Mutating a nanobody against a stress responsive alpha/beta barrel protein

The target was a stress responsive alpha/beta barrel protein from Burkholderiales.

Target sequence: MFSHTVLLKFTRSDEDFFKQIRDYTERMRAECDGVKELHFVQNESSRSSGFTHGFITSFVDEAAHDRYQNVPVHIELKQYMMPHVSDLVVLDSTIS

Starting nanobody, numbered sequentially rather than by an antibody scheme: QVQLVESGGGLVQAGGSLRLSCAASGSISSSYLTGWYRQAPGKQRELVATIIGDAPPLYADSVKGRFTISRDNAKNTVYLQMNSLKPEDTAVYYCRHAILRGGRLASYWGQGTQVTVSS

Structure prediction before any mutation:
């Protein structure tokens, strides 16, 4: 199993913005093979260090993650959201 | 580290044009995101235009058809061509380069250049 977790600091907070990101997430679930988990979540911790949201994803293997990174809908999501991201950090790990 | 210097701002009458430049001290060919943002007095900084990777540029609705972003990697320079300027375009304009390295997004900002559009 390959785990891919992304923490993000968004500079927008309007609901239309988050709704569009959730719509992209639903499209990715429908269009991507080998995805085990795919969640877009709000950070509920008081210890967030200002990271407002996260993607919690897991894949059957790293090759599935690489395919996910290159599907058109994922590219569209990044183009939509990344101008409004001031910071992000990625944790990638193989879980045996 | 990359240093960014904006230039080309100034005072212009409504309907006029300006071209902003953002010169980088190092290569910008590895930039994941290149963009222009602006901040008017009493307002939050907002996106104006951006290039992400090799994708076509994206523009804020308020500037579509009037502004054009371009990038010259050989000159390490990003431009914003601003046509048909309006008083509501008055702001400090900032360029941004963001690089994705080691699982982290690193952003570099210029100090800004003032654009003032008189009616």
């Amino acid at each position: 199993m390959f785990s891919h977790t992304v923490l993000l600091k968004f500079t927008r907070s309007d609901e239309d913005f988050f709704k569009q990101i959730r719509d992209y997430t639903e499209r990715m679930r429908a269009e991507c093979d080998g995805v085990k988990e795919l969640h877009f979540v709000q950070n509920e911790s008081s210890r967030s260090s200002g990271f407002t949201h996260g993607f919690i994803t897991s894949f059957v293997d790293e090759a599935a993650h690489d395919r996910y990174q290159n599907v058109p809908v994922h590219i569209e999501l990044k183009q939509y959201m990344m101008p409004h991201v001031s910071d992000l950090v990625v944790l990638d790990s193989t879980i045996s | 580290q990359v240093q960014l210097v904006e230039s080309g701002g100034g005072l212009v009458q409504a309907g006029g044009s300006l071209r902003l430049s953002c010169a980088a001290s190092g290569s910008i060919s590895s930039s994941y995101l290149t963009g222009w943002y602006r901040q008017a007095p009493g307002k939050q900084r907002e996106l104006v235009a951006t290039i992400i990777g090799d994708a076509p540029p994206l523009y804020a609705d308020s500037v579509k058809g009037r502004f054009t972003i371009s990038r010259d990697n050989a000159k390490n320079t990003v431009y914003l061509q601003m046509n048909s300027l309006k008083p509501e375009d008055t702001a400090v304009y900032y360029c941004r380069h963001a690089i994705l390295r080691g699982g982290r997004l690193a952003s570099y900002w210029g100090q800004g250049t003032q654009v003032t559009v008189s009616s």

Every structure here was predicted, and every effect reflects a model's rating of the interface rather than a measurement.

The first round combined Ala55→Tyr in CDR2 with Leu100→Phe in CDR3, and the model found the nanobody more likely to bind. Ala55 had only grazed the target's Gln79, whereas the tyrosine lay against both Ile75 and Gln79 on a target helix. Phe100 likewise turned a glancing contact with Leu88, on a target strand, into proper packing. One or both rings presumably made up for the loss of backbone hydrogen bonds to the target's Leu88 and Val90. This design became the parent.

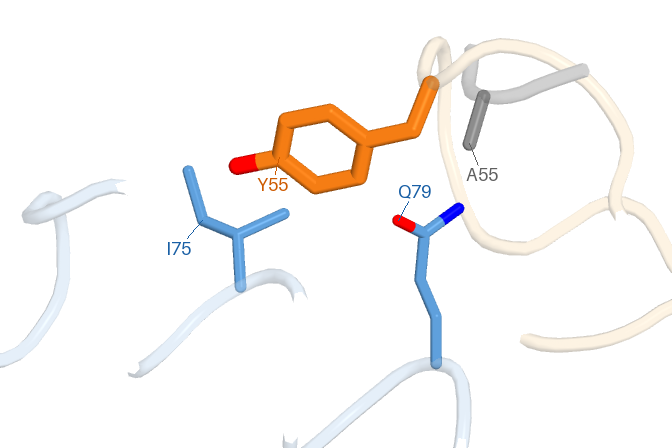
Ala55→Tyr is shown with the old side chain in gray, the new one in orange, and target residues Ile75 and Gln79 in blue. In every panel, a dashed line is a polar contact in that particular model; some don't hold up in repeat predictions, and the text doesn't count them.

Leu58→Lys, in CDR2, raised the predicted likelihood of binding and was kept. Both side chains rested against the target's Gln79, and the nanobody's Leu105 picked up packing against target Leu88. Lysine may suit a polar neighbour better, but the contacts offered no clear explanation.

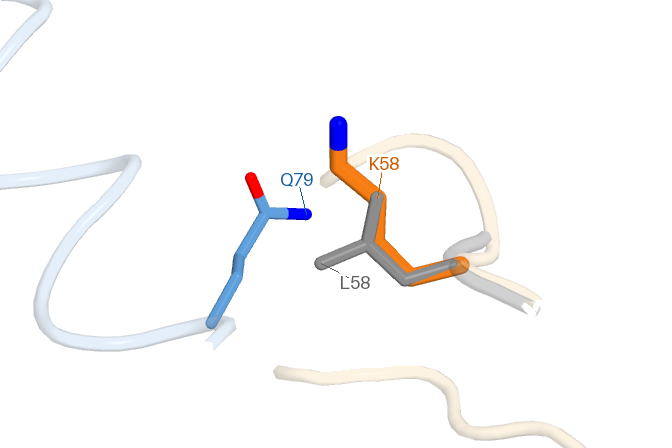
Leu58→Lys is shown beside the target's Gln79.

Tyr55→Ile with Leu105→Ile made binding far less likely by the model, and the parent stayed. Ile55 kept the contact with target Ile75. In CDR3, Leu105 had sat against the target's Val85 and Leu88, while isoleucine lay along Ser86, Asp87 and Leu88. Trading a nonpolar partner for polar ones may have hurt, although neither mutation was tested alone.

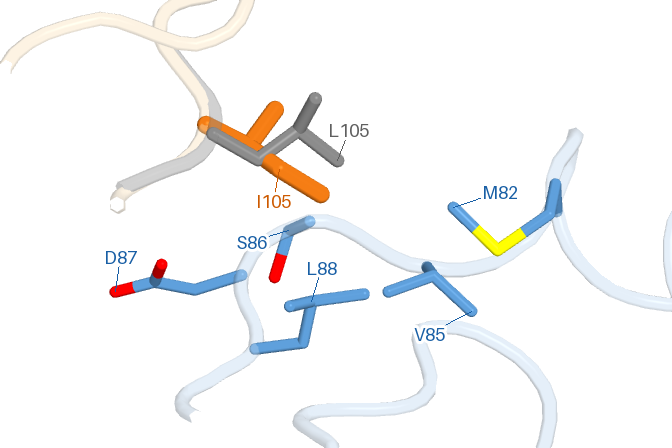
Leu105→Ile is shown with target Met82 and Val85 through Leu88.

With Gly103→Gln and Leu105→Pro, both in CDR3, the nanobody was predicted to be much less likely to bind, so neither was retained. Gly103 had brushed the target's Leu88, and glutamine found no lasting partner. Proline gave up the leucine's packing and only skimmed target Asp87 and Leu88, while the nanobody's Arg104 came off target Val89. Proline's short, constrained ring probably made a poor substitute for leucine.

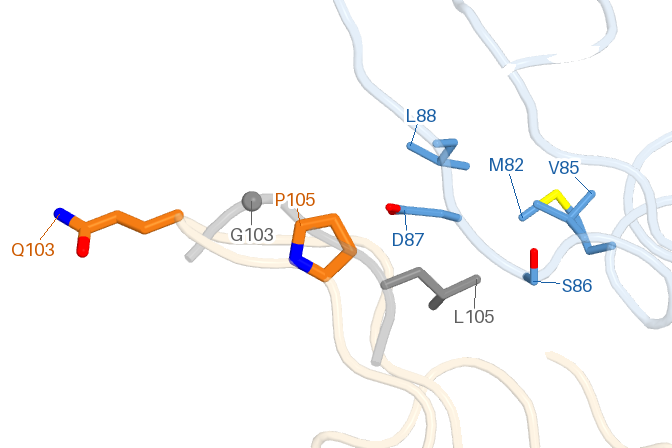
Leu105→Pro and Gly103→Gln appear near target Met82 and Val85 through Leu88.

Next came Tyr32→Gln in CDR1 and Tyr55→Glu, which lowered the modelled chance of binding and were dropped. Gln32 lost the tyrosine's contact with target Met82. Glu55 reached the target's Ile75 and Gln79, but placed a charge against the nonpolar Ile75, a plausible penalty. The nanobody also lost Leu47's contact with target His84 and Pro56's backbone hydrogen bond to target Gln79, though CDR3 regained its backbone bonds to the strand.

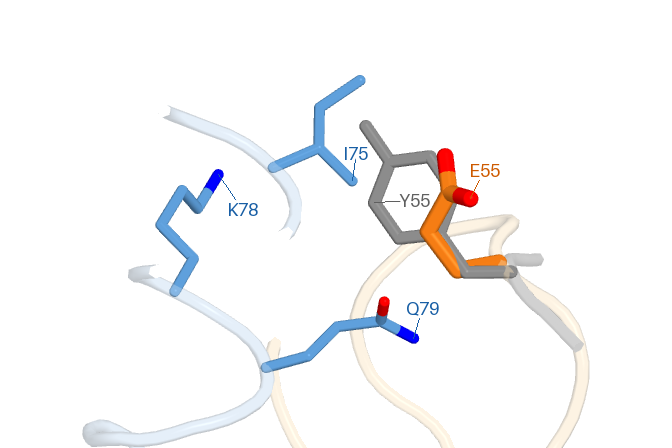
Tyr55→Glu is shown with target Ile75, Lys78 and Gln79.

The model rated Lys58→Gln plus Leu105→Gln far less likely to bind than the parent, which was retained. Gln58 still leaned on target Gln79. Gln105 kept contact with the target's Leu88 and hydrogen bonded to the backbone of Val85, Ser86 and Leu88, but no longer packed against Val85. The added bonds did not rescue the pair, perhaps because this site favored a nonpolar side chain over an amide that must shed water.

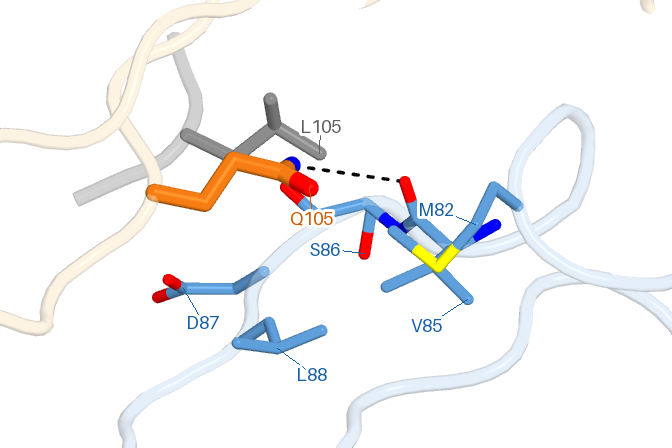
Leu105→Gln is drawn alongside target Met82 and Val85 through Leu88.

Tyr55→Leu and Ile99→Thr left the predicted likelihood of binding about the same, and the parent stood. Leucine preserved the contact with target Ile75 and added Gln79, suggesting that an aliphatic group could do the ring's job. Position 99 in CDR3 had no consistent contact with the target before or after.

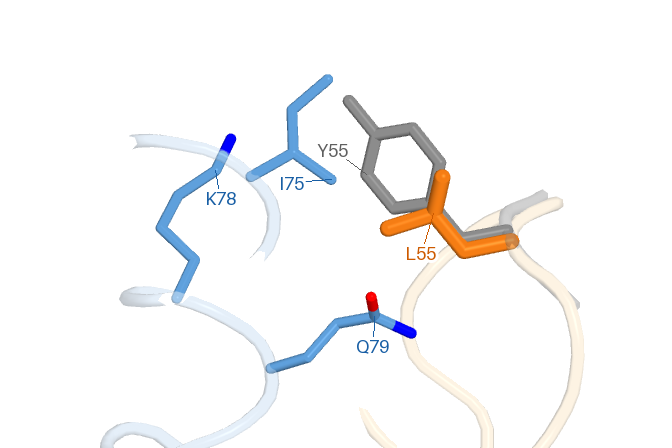
Tyr55→Leu is shown near target Ile75, Lys78 and Gln79.

Thr50→Tyr, alone in CDR2, made the nanobody less likely to bind in the model and was discarded. Like threonine, the tyrosine sat against Pro83 in a target loop, and it added a hydrogen bond to the backbone of target Gln79. However, the nanobody's Pro56 lost its own backbone bond to Gln79. The ring may have been too bulky to fit without shifting CDR2.

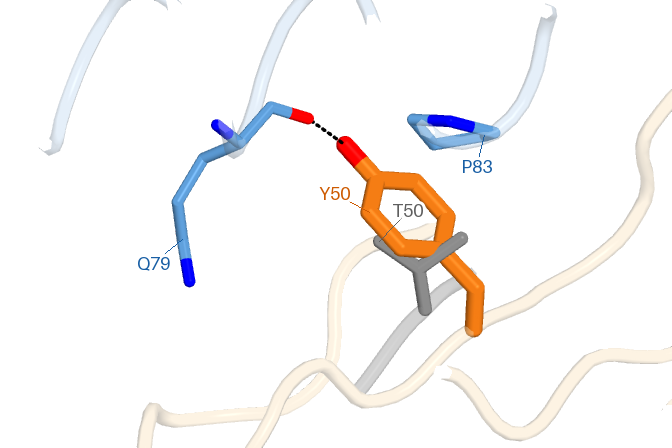
Thr50→Tyr is shown with the target's Gln79 and Pro83.

Thr50→Ser together with Ile52→Leu made binding more likely by the model, giving a new parent. Serine kept only a light touch on target Pro83. Ile52 had contacted just Gln79 on the target helix, whereas leucine spread across Lys78, Gln79 and Met82, and the nanobody's Leu33 left Met82. Leucine branches farther from the backbone, which may have improved its fit, and the smaller serine may have made room. Their contributions were not separated.

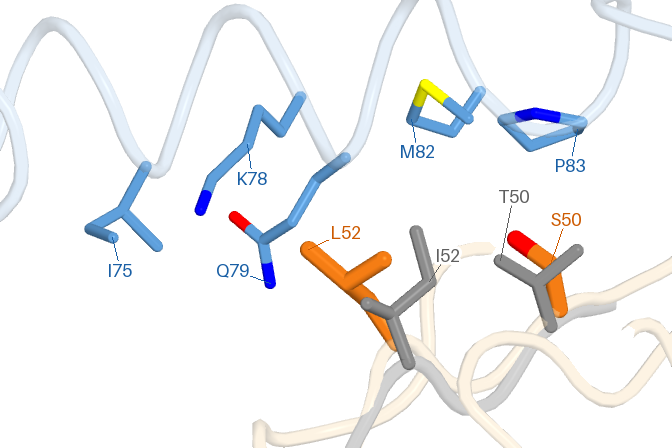
Ile52→Leu and Thr50→Ser appear with target Ile75, Lys78, Gln79, Met82 and Pro83.

After Leu52→Ile and Tyr55→Lys, binding was predicted to be less likely, and the parent was kept. Isoleucine held the target's Gln79 and Met82 but lost Lys78, while Lys55 hardly reached target Ile75 or Gln79. Both mutations thinned the packing on the helix, so either could have been responsible.

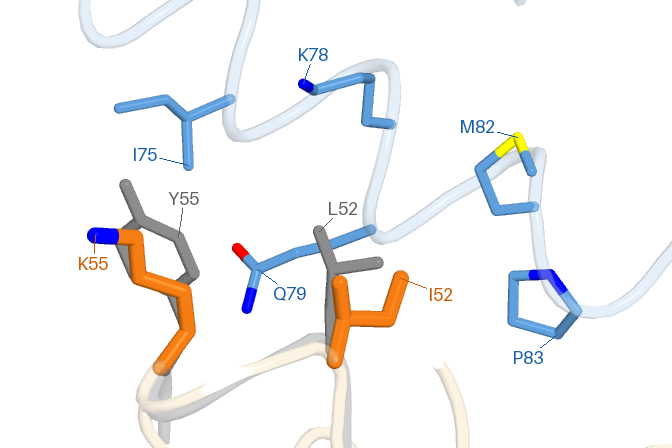
Leu52→Ile and Tyr55→Lys appear with target Ile75, Lys78, Gln79, Met82 and Pro83.

Leu33→Phe in CDR1, paired with Leu105→Tyr, reduced the computed likelihood of binding and was not carried forward. Phe33 added target Met82 to the existing Pro83 contact. Where Leu105 had rested on target Leu88 alone, tyrosine also covered Met82 and Val85 through Asp87. Yet the framework's Leu47 lost target His84, hinting that the larger rings had disturbed how the nanobody sat.

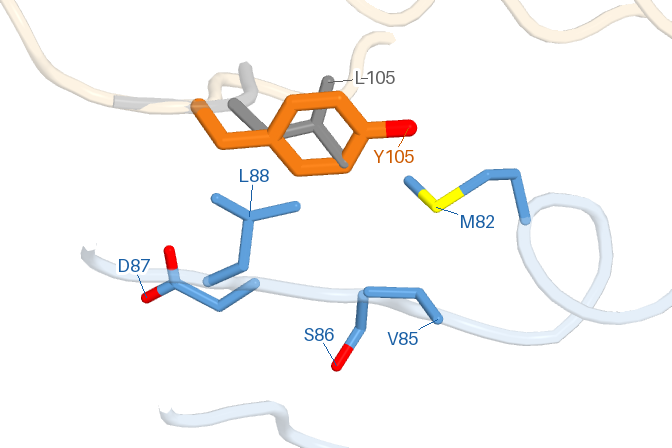
Leu105→Tyr is shown with target Met82 and Val85 through Leu88.

Ser50→Thr with Tyr55→Gly gave a design far less likely to bind, by the model, and the parent remained. Threonine restored firmer contact with target Pro83, but glycine had no side chain to cover target Ile75, and the nanobody's Leu52 slipped off target Met82. Since earlier parents had carried Thr50, the emptied and more flexible position 55 seemed the likelier cause.

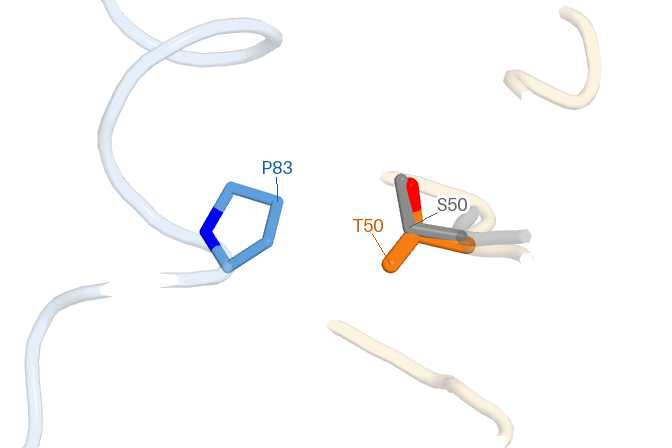
Ser50→Thr is shown beside the target's Pro83.

Pro56→Gly and Ile99→Arg made little difference to the predicted chance of binding and were not adopted. Proline had only brushed target Gln79, while glycine made a backbone hydrogen bond to it. Arg99, like isoleucine, found no steady partner. Any benefit from the bond may have been offset by a looser CDR2.

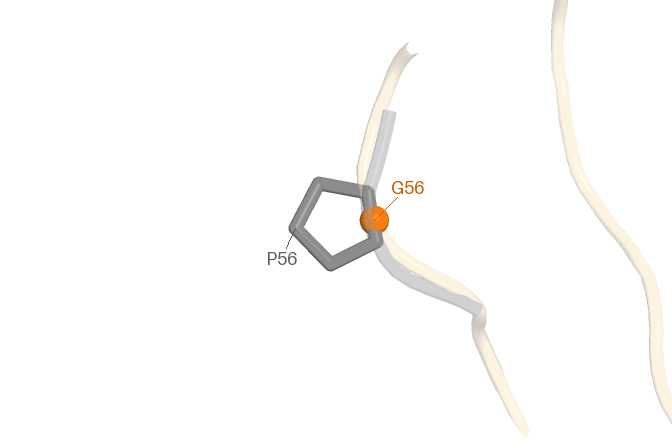
Pro56→Gly is shown with no target residue close enough to be drawn.

Tyr55→Leu by itself was about as likely to bind as the parent in the model, so tyrosine stayed. Leucine again covered target Ile75 and reached Gln79. With no second mutation involved, this indicated that the tyrosine's aromatic ring and hydroxyl were dispensable, provided nonpolar bulk remained.

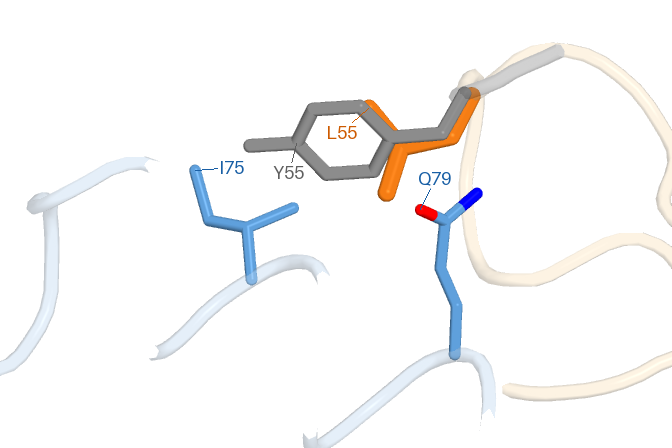
Tyr55→Leu is drawn with target Ile75 and Gln79.

Tyr32→Gln alone left the modelled likelihood of binding essentially unchanged and was not kept. Position 32 lost target Met82, but the neighbouring Leu33 took it up, possibly compensating, while the nanobody's Leu105 lost its packing on target Leu88. This pointed to Glu55 as the costly half of the earlier pairing, although the parent had changed since then.

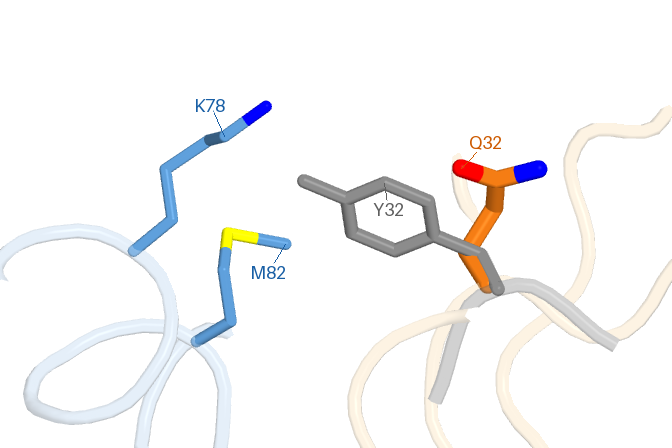
Tyr32→Gln is shown near the target's Lys78 and Met82.

With Leu33→Val, the model found binding about as likely as before, and the parent was unchanged. Valine retained the leucine's contact with target Pro83 and added Met82, so a smaller nonpolar residue apparently sufficed.

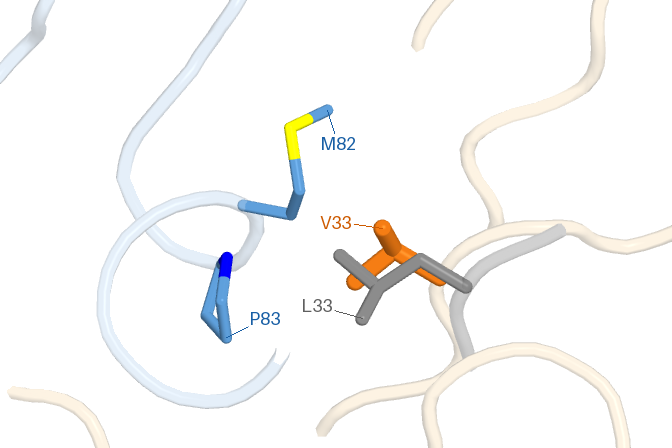
Leu33→Val is shown with target Met82 and Pro83.

The best design came from the ninth round and carried Thr50→Ser, Ile52→Leu, Ala55→Tyr, Leu58→Lys and Leu100→Phe. By the model it was far more likely to bind than the starting nanobody, and its interface was predicted with confidence.

Final sequence: QVQLVESGGGLVQAGGSLRLSCAASGSISSSYLTGWYRQAPGKQRELVASILGDYPPKYADSVKGRFTISRDNAKNTVYLQMNSLKPEDTAVYYCRHAIFRGGRLASYWGQGTQVTVSS

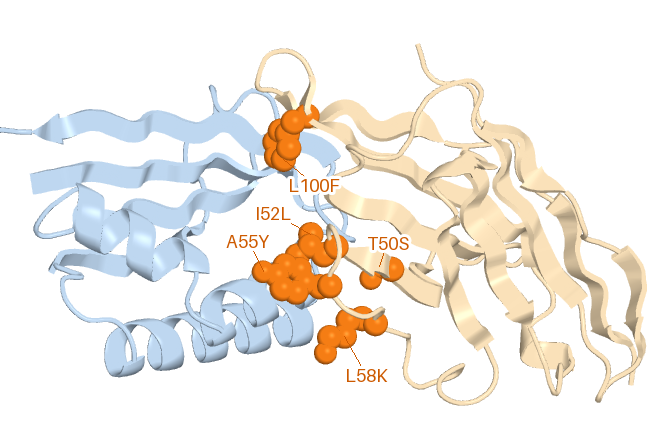
The whole final complex is shown with the target in pale blue, the nanobody in pale orange, and side chains that differ from the start as orange spheres.

Overall, the predictions favored well-fitted, largely nonpolar packing along the target's helix, loop and strand. On the helix, that meant tyrosine or leucine at nanobody position 55 over target Ile75, leucine at 52 across target Lys78, Gln79 and Met82, and lysine at 58 beside Gln79, with a small residue at 50. On the strand, the preferred design set Phe100 and Leu105 against target Leu88, while Arg104 formed a salt bridge with target Asp87. The nanobody's Tyr37, Leu47 and Arg96 held the loop from Pro83 to Val85, though like Arg104 they were never varied. Nanobody positions 32, 56 and 99 appeared tolerant, and 33 accepted valine.

The predictions argued against a bulky ring at nanobody position 50, against charge or glycine at 55, and against replacing Leu105 with isoleucine, proline, glutamine or tyrosine, although the evidence against those residues at 55 and 105 came only from paired mutations. Extra contacts or hydrogen bonds were not in themselves enough to make predicted binding more likely.